# Side-chain swaps in a minibinder against a PqqD family protein

The binder covers a surface of a bacterial PqqD family protein where strands meet a helix, and where nonpolar side chains lie among lysines and other polar groups. All structures and outcomes described here are computed predictions, and none has been verified by measurement.

Target sequence: MNKRYKGEEKMINMYGIVPRPCVLSETDSDGKIVLLKPKFKSAFTLKFLAPLSRHKDYKIHLDEVGSAIWKRIDGKMNTGKIAEEISREFGDNVDPVFERVGTFIQQLKYAKLIEY

Starting binder, 65 residues: MKYLKVKNEDFEFVLKVLDKLGLGSEGIIQLFSDYVRVYLKDEDFYRLVDELKREGIKVEYYEEN

Folding the sequences together gives this model.
């Protein structure tokens, strides 16, 4: 087992993965996406601690490519198709595109920003 | 500016430590296709690094001019 085999298996699985967002997002002044991940998960924490804290969300800034990927995460488009569209939009700048998109999607799931 | 480079397996844990330290809104988190960068101001950066070391997490950190 080596990373080449793992990369090929991940790429094949990407067409079977249809991600959907778990968090709200906003668009910054540059047109890039900022994800709003809640810090407080319990009803007690939200009622008691959040009003005293003026910072109740993590703000996660995506770069241009990440923003383009996020805009396609809609619970309808599979991750393989997303990678194809990103390749067409950004060309060689995102090579190897399937590996990069797949890793990004995995990071989003790991951080509970998307589900699938 | 100083930043941590974080693997995806450690990312959620780093977020929890940021929350523990009260730094969740102070950090700038950038997601790239193959890693995550967490930027913090000098004092807060060292607080995060120290806490991660206390938890036994290996940290890679860099400086960007």
């Amino acid at each position: 087992m080596n990373k080449r085999y793992k990369g090929e298996e991940k790429m094949i699985n990407m067409y079977g993965i249809v991600p959907r967002p778990c968090v709200l997002s906003e668009t910054d002044s540059d047109g890039k996406i900022v994800l709003l991940k809640p810090k407080f998960k319990s009803a007690f924490t939200l009622k008691f601690l959040a009003p005293l804290s003026r910072h109740k969300d993590y703000k996660i800034h995506l770069d241009e490519v990440g923003s383009a990927i996020w805009k396609r995460i809609d619970g309808k488009m599979n991750t393989g198709k997303i990678a194809e569209e990103i390749s067409r939009e950004f060309g060689d700048n995102v090579d190897p595109v399937f590996e990069r998109v797949g890793t990004f999607i995995q990071q989003l799931k790991y951080a509970k920003l998307i589900e699938y | 500016m100083k930043y941590l480079k974080v693997k995806n397996e450690d990312f959620e844990f780093v977020l929890k430590v940021l929350d523990k330290l009260g730094l969740g809104s102070e950090g700038i988190i950038q997601l790239f296709s193959d890693y995550v960068r967490v930027y913090l101001k000098d004092e807060d950066f060292y607080r995060l690094v120290d806490e991660l070391k206390r938890e036994g997490i290996k940290v890679e950190y860099y400086e960007e001019n």

At the start, the binder's first helix places N8 against target Q107, E9 against Y110, F11 against I60 and A111, E12 against K112, and L15 against K37 and Y58. In the binder's second strand, I29 pairs its backbone with target H61. Among the binder's loop residues, S25 meets target H55, L31 rests on target I60, L62 and F104, and Y35 reaches target Q107. Each step alters the best design so far, and every swap is in the binder.

## Step 1: N8H

N8H seems neutral for predicted binding. Asparagine at this first-helix position lies against target Q107, and histidine does the same, so the ring finds no new partner. Elsewhere, binder S25 stops packing against target H55. The starting design is retained.

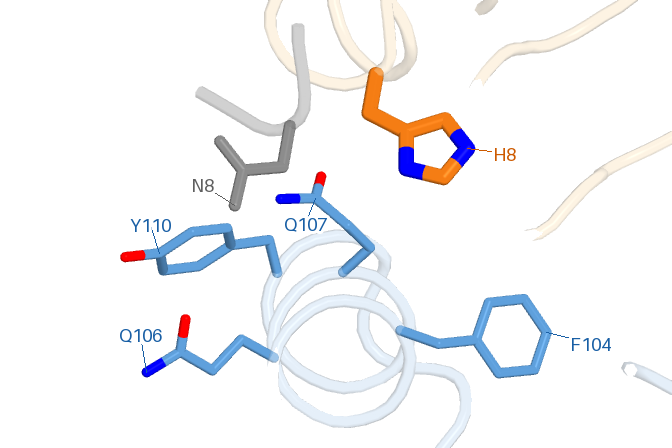
N8H near target F104, Q106, Q107 and Y110, with the old side chain in gray, the new one in orange and target residues in blue. Here and below, any dashes link polar atoms that lie close in one sampled model; the text follows the consensus of the predictions, so the two can differ.

## Step 2: Y35Q

With Y35Q, predicted binding is on par with the best design so far. The loop tyrosine has a backbone hydrogen bond with target Q107, whereas glutamine holds no lasting contact. Salt bridges appear from binder E12 to target K37 and from binder D19 to target K39, perhaps offsetting the loss. The swap is not kept.

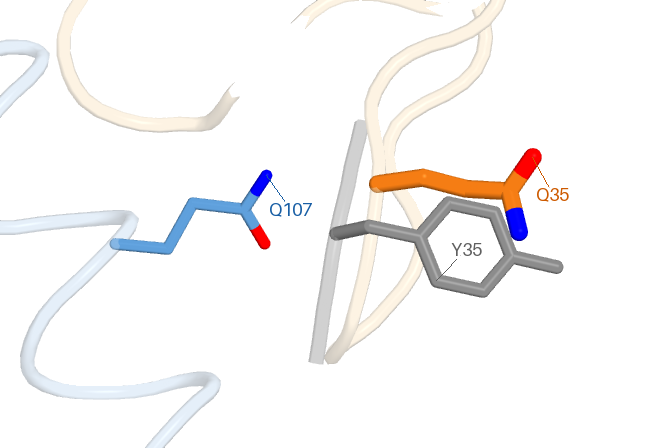
Y35Q beside target Q107.

## Step 3: Q30R

The Q30R variant is modelled as an about equally effective binder. In the second strand, glutamine only grazes target H61, and arginine does no more despite its length and charge. Q30 stays.

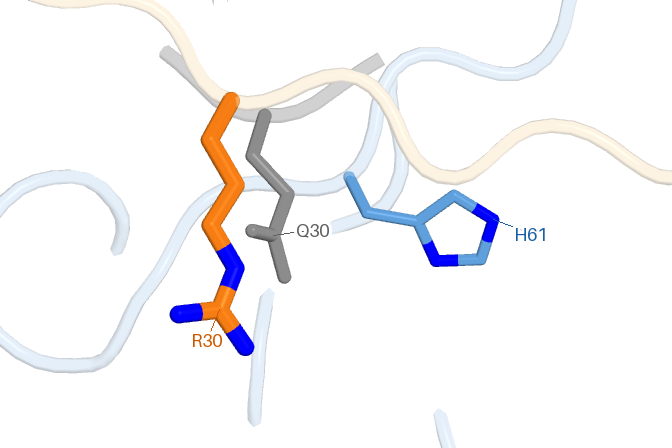
Q30R beside target H61.

## Step 4: Y35E

Y35E appears to leave predicted binding much as it was. The backbone hydrogen bond with target Q107 gives way to a glancing contact. Since both glutamine and glutamate are tolerated, the aromatic ring in this loop probably contributes little. The starting design remains the best so far.

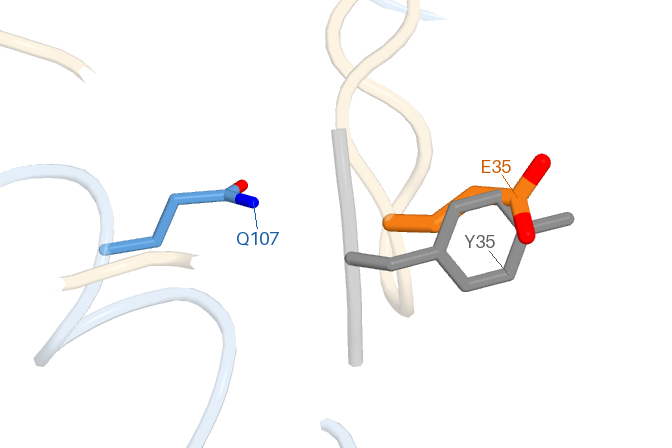
Y35E beside target Q107.

## Step 5: Q30F

With Q30F, the binder is predicted to be tighter than the best design so far. Where glutamine brushes target H61, phenylalanine lies against target I60, L62, F104, Q107, L108, A111 and L113, and its backbone pairs with that of H61.

The binder also shifts on the target. Its I29 gives up the H61 pairing and contact with I60, its I28 settles on target Y58 and I60, and its E12 forms a salt bridge with target K37. An aromatic ring suits this largely nonpolar patch, although the gain may come from the new seating as much as from the ring itself. Q30F is carried forward.

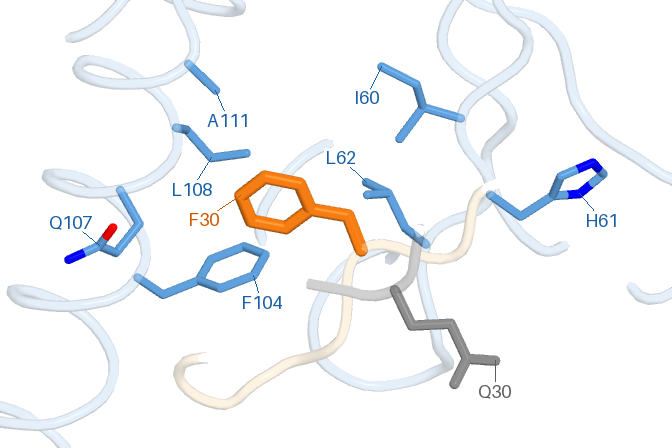
Q30F among target I60, H61, L62, F104, Q107, L108 and A111.

## Step 6: F11S

The F11S variant is modelled as a weaker binder. Phenylalanine in the first helix covers target I60 and A111, while the small, polar serine only skims Q107 and A111. The binder moves: its L15 loses target K37 and a backbone hydrogen bond with Y58, and its I28 leaves Y58 as its S25 arrives there. The ring probably helps seat the helix, and F11 stays.

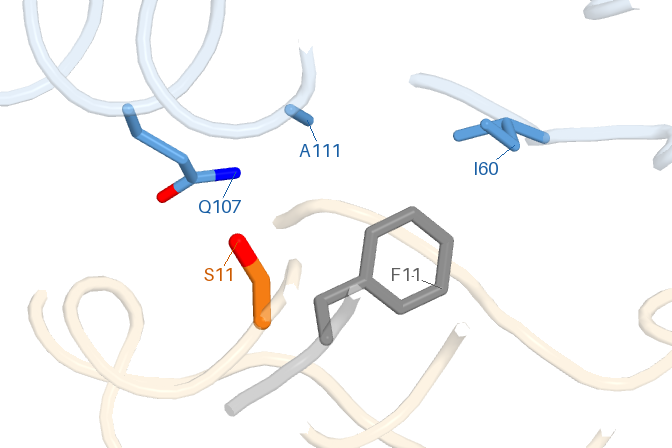
F11S with target I60, Q107 and A111.

## Step 7: G24E+S25P

G24E+S25P seems to help predicted binding. Neither loop position has a stable target contact beforehand. Now E24 forms a salt bridge with target K39, P25 rests on target Y58, and binder D19 gains contact with target F40. Charge pairing and a stiffer loop are both plausible causes, but their shares cannot be separated. Both swaps are carried forward.

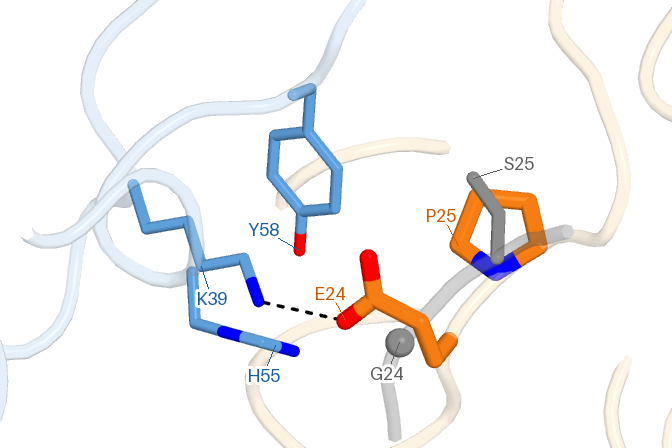
G24E+S25P with target K39, H55 and Y58.

## Step 8: D19E

With D19E, expected affinity is about level with the best design so far. Aspartate in the first helix touches target F40 and makes hydrogen bonds with K41 and Y58. The longer glutamate lies against target K39, F40 and Y58, bonding to Y58 and the backbone of F40 and K41. Binder E12 gains contacts with target K37 and K112, while binder L18 loses Y58. The added contacts bring no clear benefit, and D19 stays.

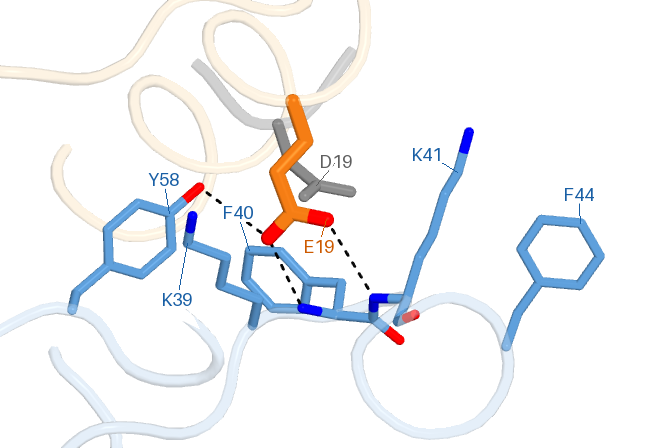
D19E with target K39, F40, K41, F44 and Y58.

## Step 9: E24R+F30Q

The E24R+F30Q variant is predicted to be a weaker binder. In the loop, arginine replaces the salt bridge to target K39 with a close approach of two positive charges. In the strand, glutamine keeps the backbone pairing with target H61 but covers only L62 and F104. Binder L15 also loses target F40. Repulsion, reduced packing or both could be responsible, and the pair is dropped.

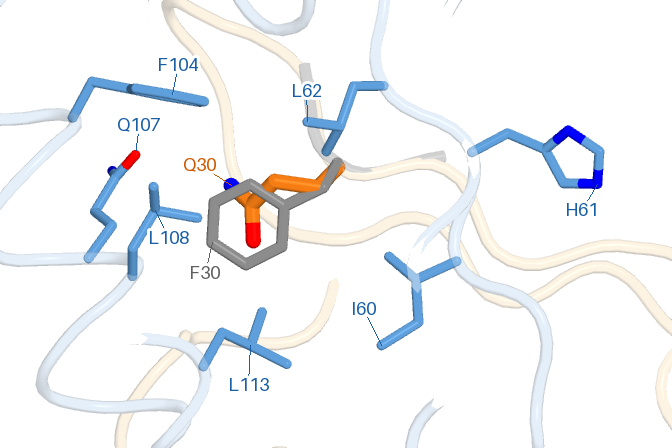
F30Q among target I60, H61, L62, F104, Q107, L108 and L113.

## Step 10: E12I+F30S

E12I+F30S seems to hurt predicted binding. Isoleucine in the first helix keeps contact with target F40 and K112 and adds A111, but cannot form the salt bridge with K37. Serine at position 30 retains only the backbone pairing with target H61, vacating the nonpolar patch. Either loss may matter, and neither swap is kept.

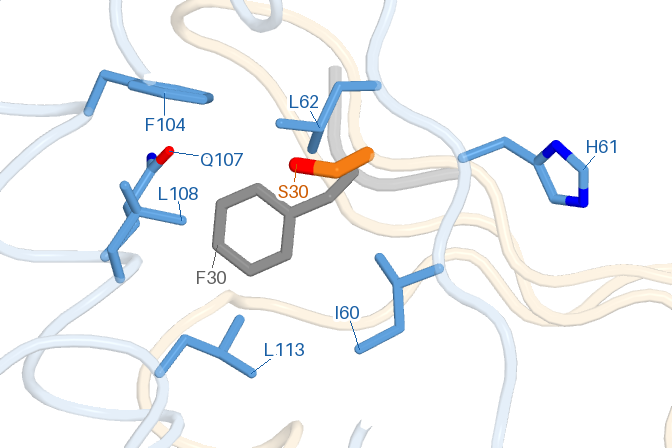
F30S among target I60, H61, L62, F104, Q107, L108 and L113.

## Step 11: F30Q

With F30Q alone, computed binding is on par with the best design so far. Glutamine gives up much of the ring's packing but still pairs with target H61 and touches L62 and F104, far more than it does in the starting design. The ring may therefore matter less once E24 and P25 help hold the binder in place. The result also points to E24R as the likely liability in step 9. F30 is retained.

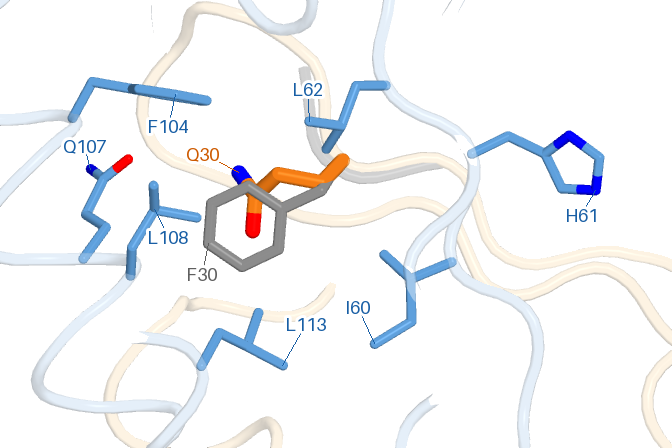
F30Q with target I60, H61, L62, F104, Q107, L108 and L113.

## Step 12: L18A+F32I

The L18A+F32I variant is expected to bind about equally well. Alanine in the first helix loses the leucine's contact with target Y58. In the loop, isoleucine keeps target V65, R100 and F104, but loses I69, V94, V101 and the backbone hydrogen bonds with D63 and R100. New backbone hydrogen bonds from binder L31 and Y35 to target Q107 may compensate. The pair is not adopted.

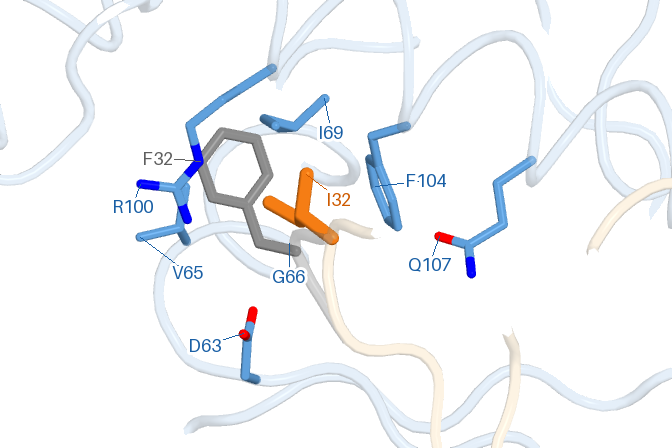
F32I with target D63, V65, G66, I69, R100, F104 and Q107.

## Step 13: L18R

L18R seems to hurt predicted binding severely. Leucine lies against target Y58, but the arginine variant cannot be placed reliably on the target, so no new contacts explain the result. Alanine is tolerated here alongside F32I, which suggests that the trouble is arginine's length or charge more than the missing leucine. L18 stays.

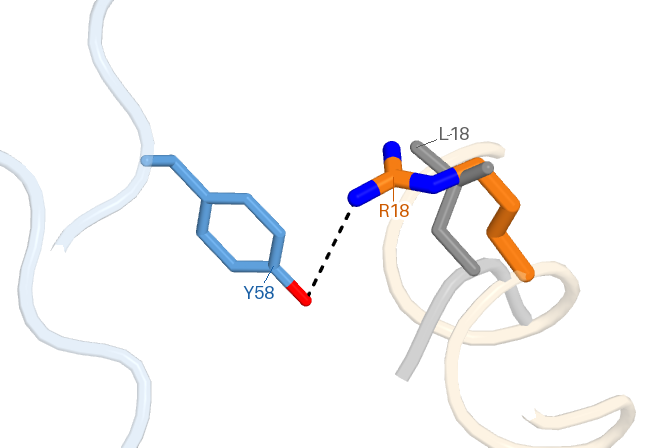
L18R beside target Y58.

## Step 14: P25L

With P25L, the binder is predicted to be far looser than the best design so far. Both residues touch target Y58 from the loop, yet binder L15, K16 and D19 all lose contact with target F40. Proline's compact, rigid ring may maintain a loop shape that keeps the neighboring helix against the target. P25 stays.

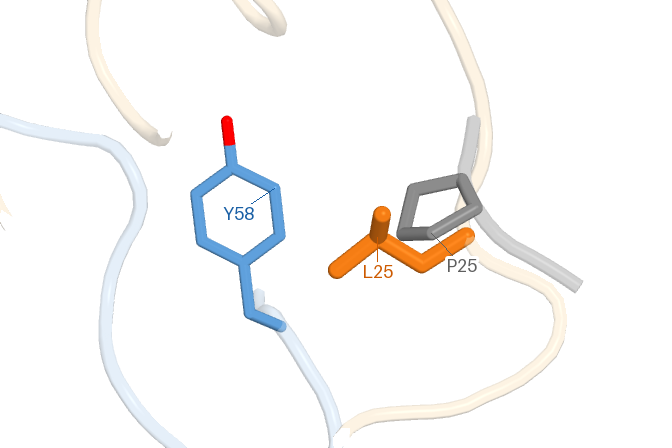
P25L beside target Y58.

## Step 15: L15K+D19E

The L15K+D19E variant is modelled as a much weaker binder. In the first helix, L15 lies against target K37, F40 and Y58, and D19 engages F40, K41 and Y58. The variant has no dependable bound arrangement to compare with this. Because D19E alone is about neutral, L15K is the likelier cause, plausibly by putting a positive charge into a packed site beside target K37. Both swaps are dropped.

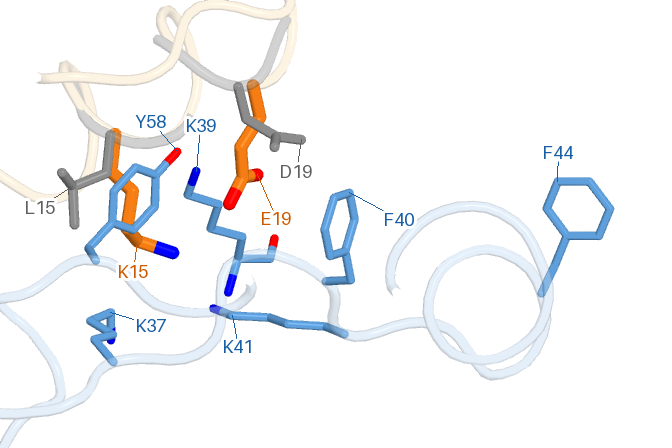
L15K+D19E with target K37, K39, F40, K41, F44 and Y58.

## Step 16: S33D

S33D appears to improve predicted binding. The loop serine has a backbone hydrogen bond with target Q107, whereas aspartate lies against target R100 and forms a salt bridge with it. The charge pair seems to outweigh the loss of a backbone hydrogen bond between binder F32 and the same arginine. S33D is carried forward.

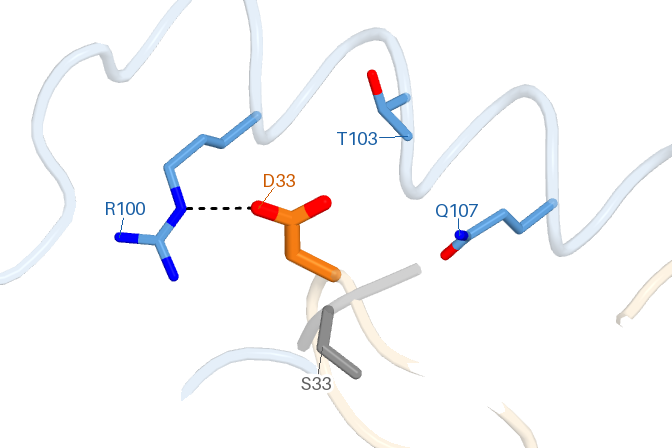
S33D with target R100, T103 and Q107.

## Step 17: F11W+K16F

With F11W+K16F, computed binding is far looser than for the best design so far. Tryptophan keeps target I60 and adds A111, and phenylalanine touches target F40 as lysine does. However, binder N8 loses its hydrogen bond with target Q107, and binder L15 and D19 lose their backbone hydrogen bonds with target Y58. The bulkier rings may displace the first helix, though neither can be blamed alone. The pair is dropped.

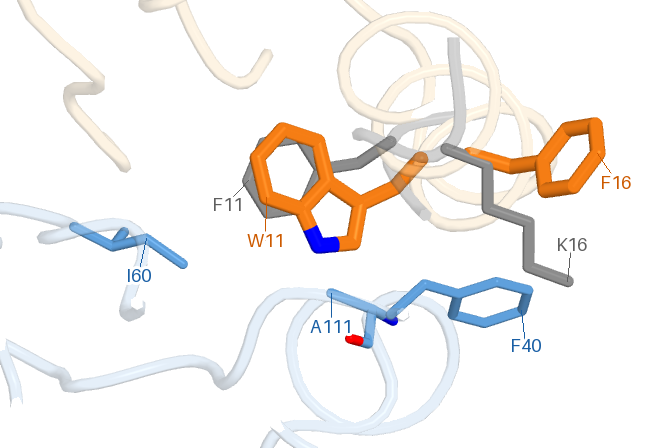
F11W+K16F with target F40, I60 and A111.

## Step 18: L15M+D33P

The L15M+D33P variant is predicted to be a much weaker binder. Methionine in the first helix still touches target Y58 but loses the backbone hydrogen bond with it and the contact with K37. Proline in the loop stays against target R100 without a salt bridge. Binder L18 also leaves target Y58, while binder F30 gains a backbone pairing with target D63. Losses at either site could account for the decline, and neither swap is kept.

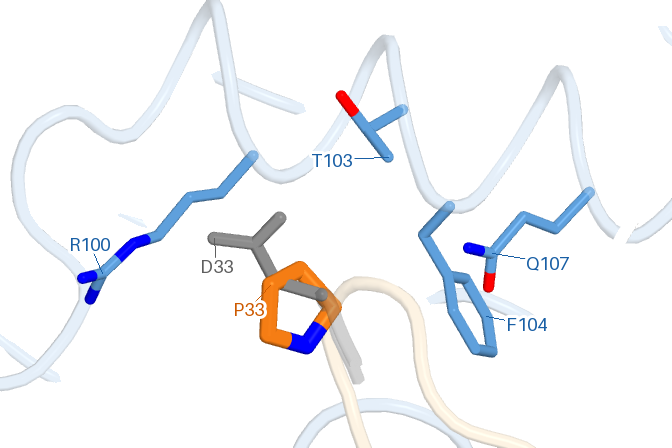
D33P with target R100, T103, F104 and Q107.

## The resulting design: G24E+S25P+Q30F+S33D

The best design overall comes from step 16. It is predicted to bind far better than the start, and its interface is modelled with confidence.

Final sequence: MKYLKVKNEDFEFVLKVLDKLGLEPEGIIFLFDDYVRVYLKDEDFYRLVDELKREGIKVEYYEEN

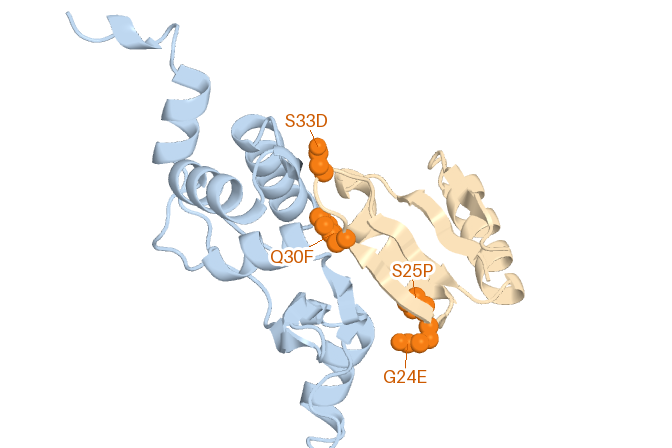
The whole final complex, with the target in pale blue, the binder in pale orange and the side chains of G24E+S25P+Q30F+S33D as orange spheres.

## What the target wants from a binder

The predictions favor a binder strand paired with the backbone of target H61 and flanked by nonpolar side chains. Binder F30 fills the patch around target I60, L62, F104 and L108, although glutamine serves about as well once E24 and P25 are present. Binder F32 extends the packing toward target V65 and V101, and isoleucine is tolerated there together with L18A.

Along the binder's first helix, the predictions favor phenylalanine at 11 against target I60 and leucine at 15 against target K37 and Y58, with either aspartate or glutamate at 19. In the loops, they favor proline at 25 and acidic side chains facing the target's basic ones: E24 toward K39 and D33 toward R100. The swaps tried at binder positions 8 and 35 make little difference.

The predictions disfavor serine at binder position 11, leucine at 25 and arginine at 18, and probably positive charge at 15 and 24. E12I+F30S, F11W+K16F and L15M+D33P are disfavored as pairs. Across this surface, a swap that keeps its own contacts can still weaken predicted binding, apparently by unseating the first helix from target F40 and Y58.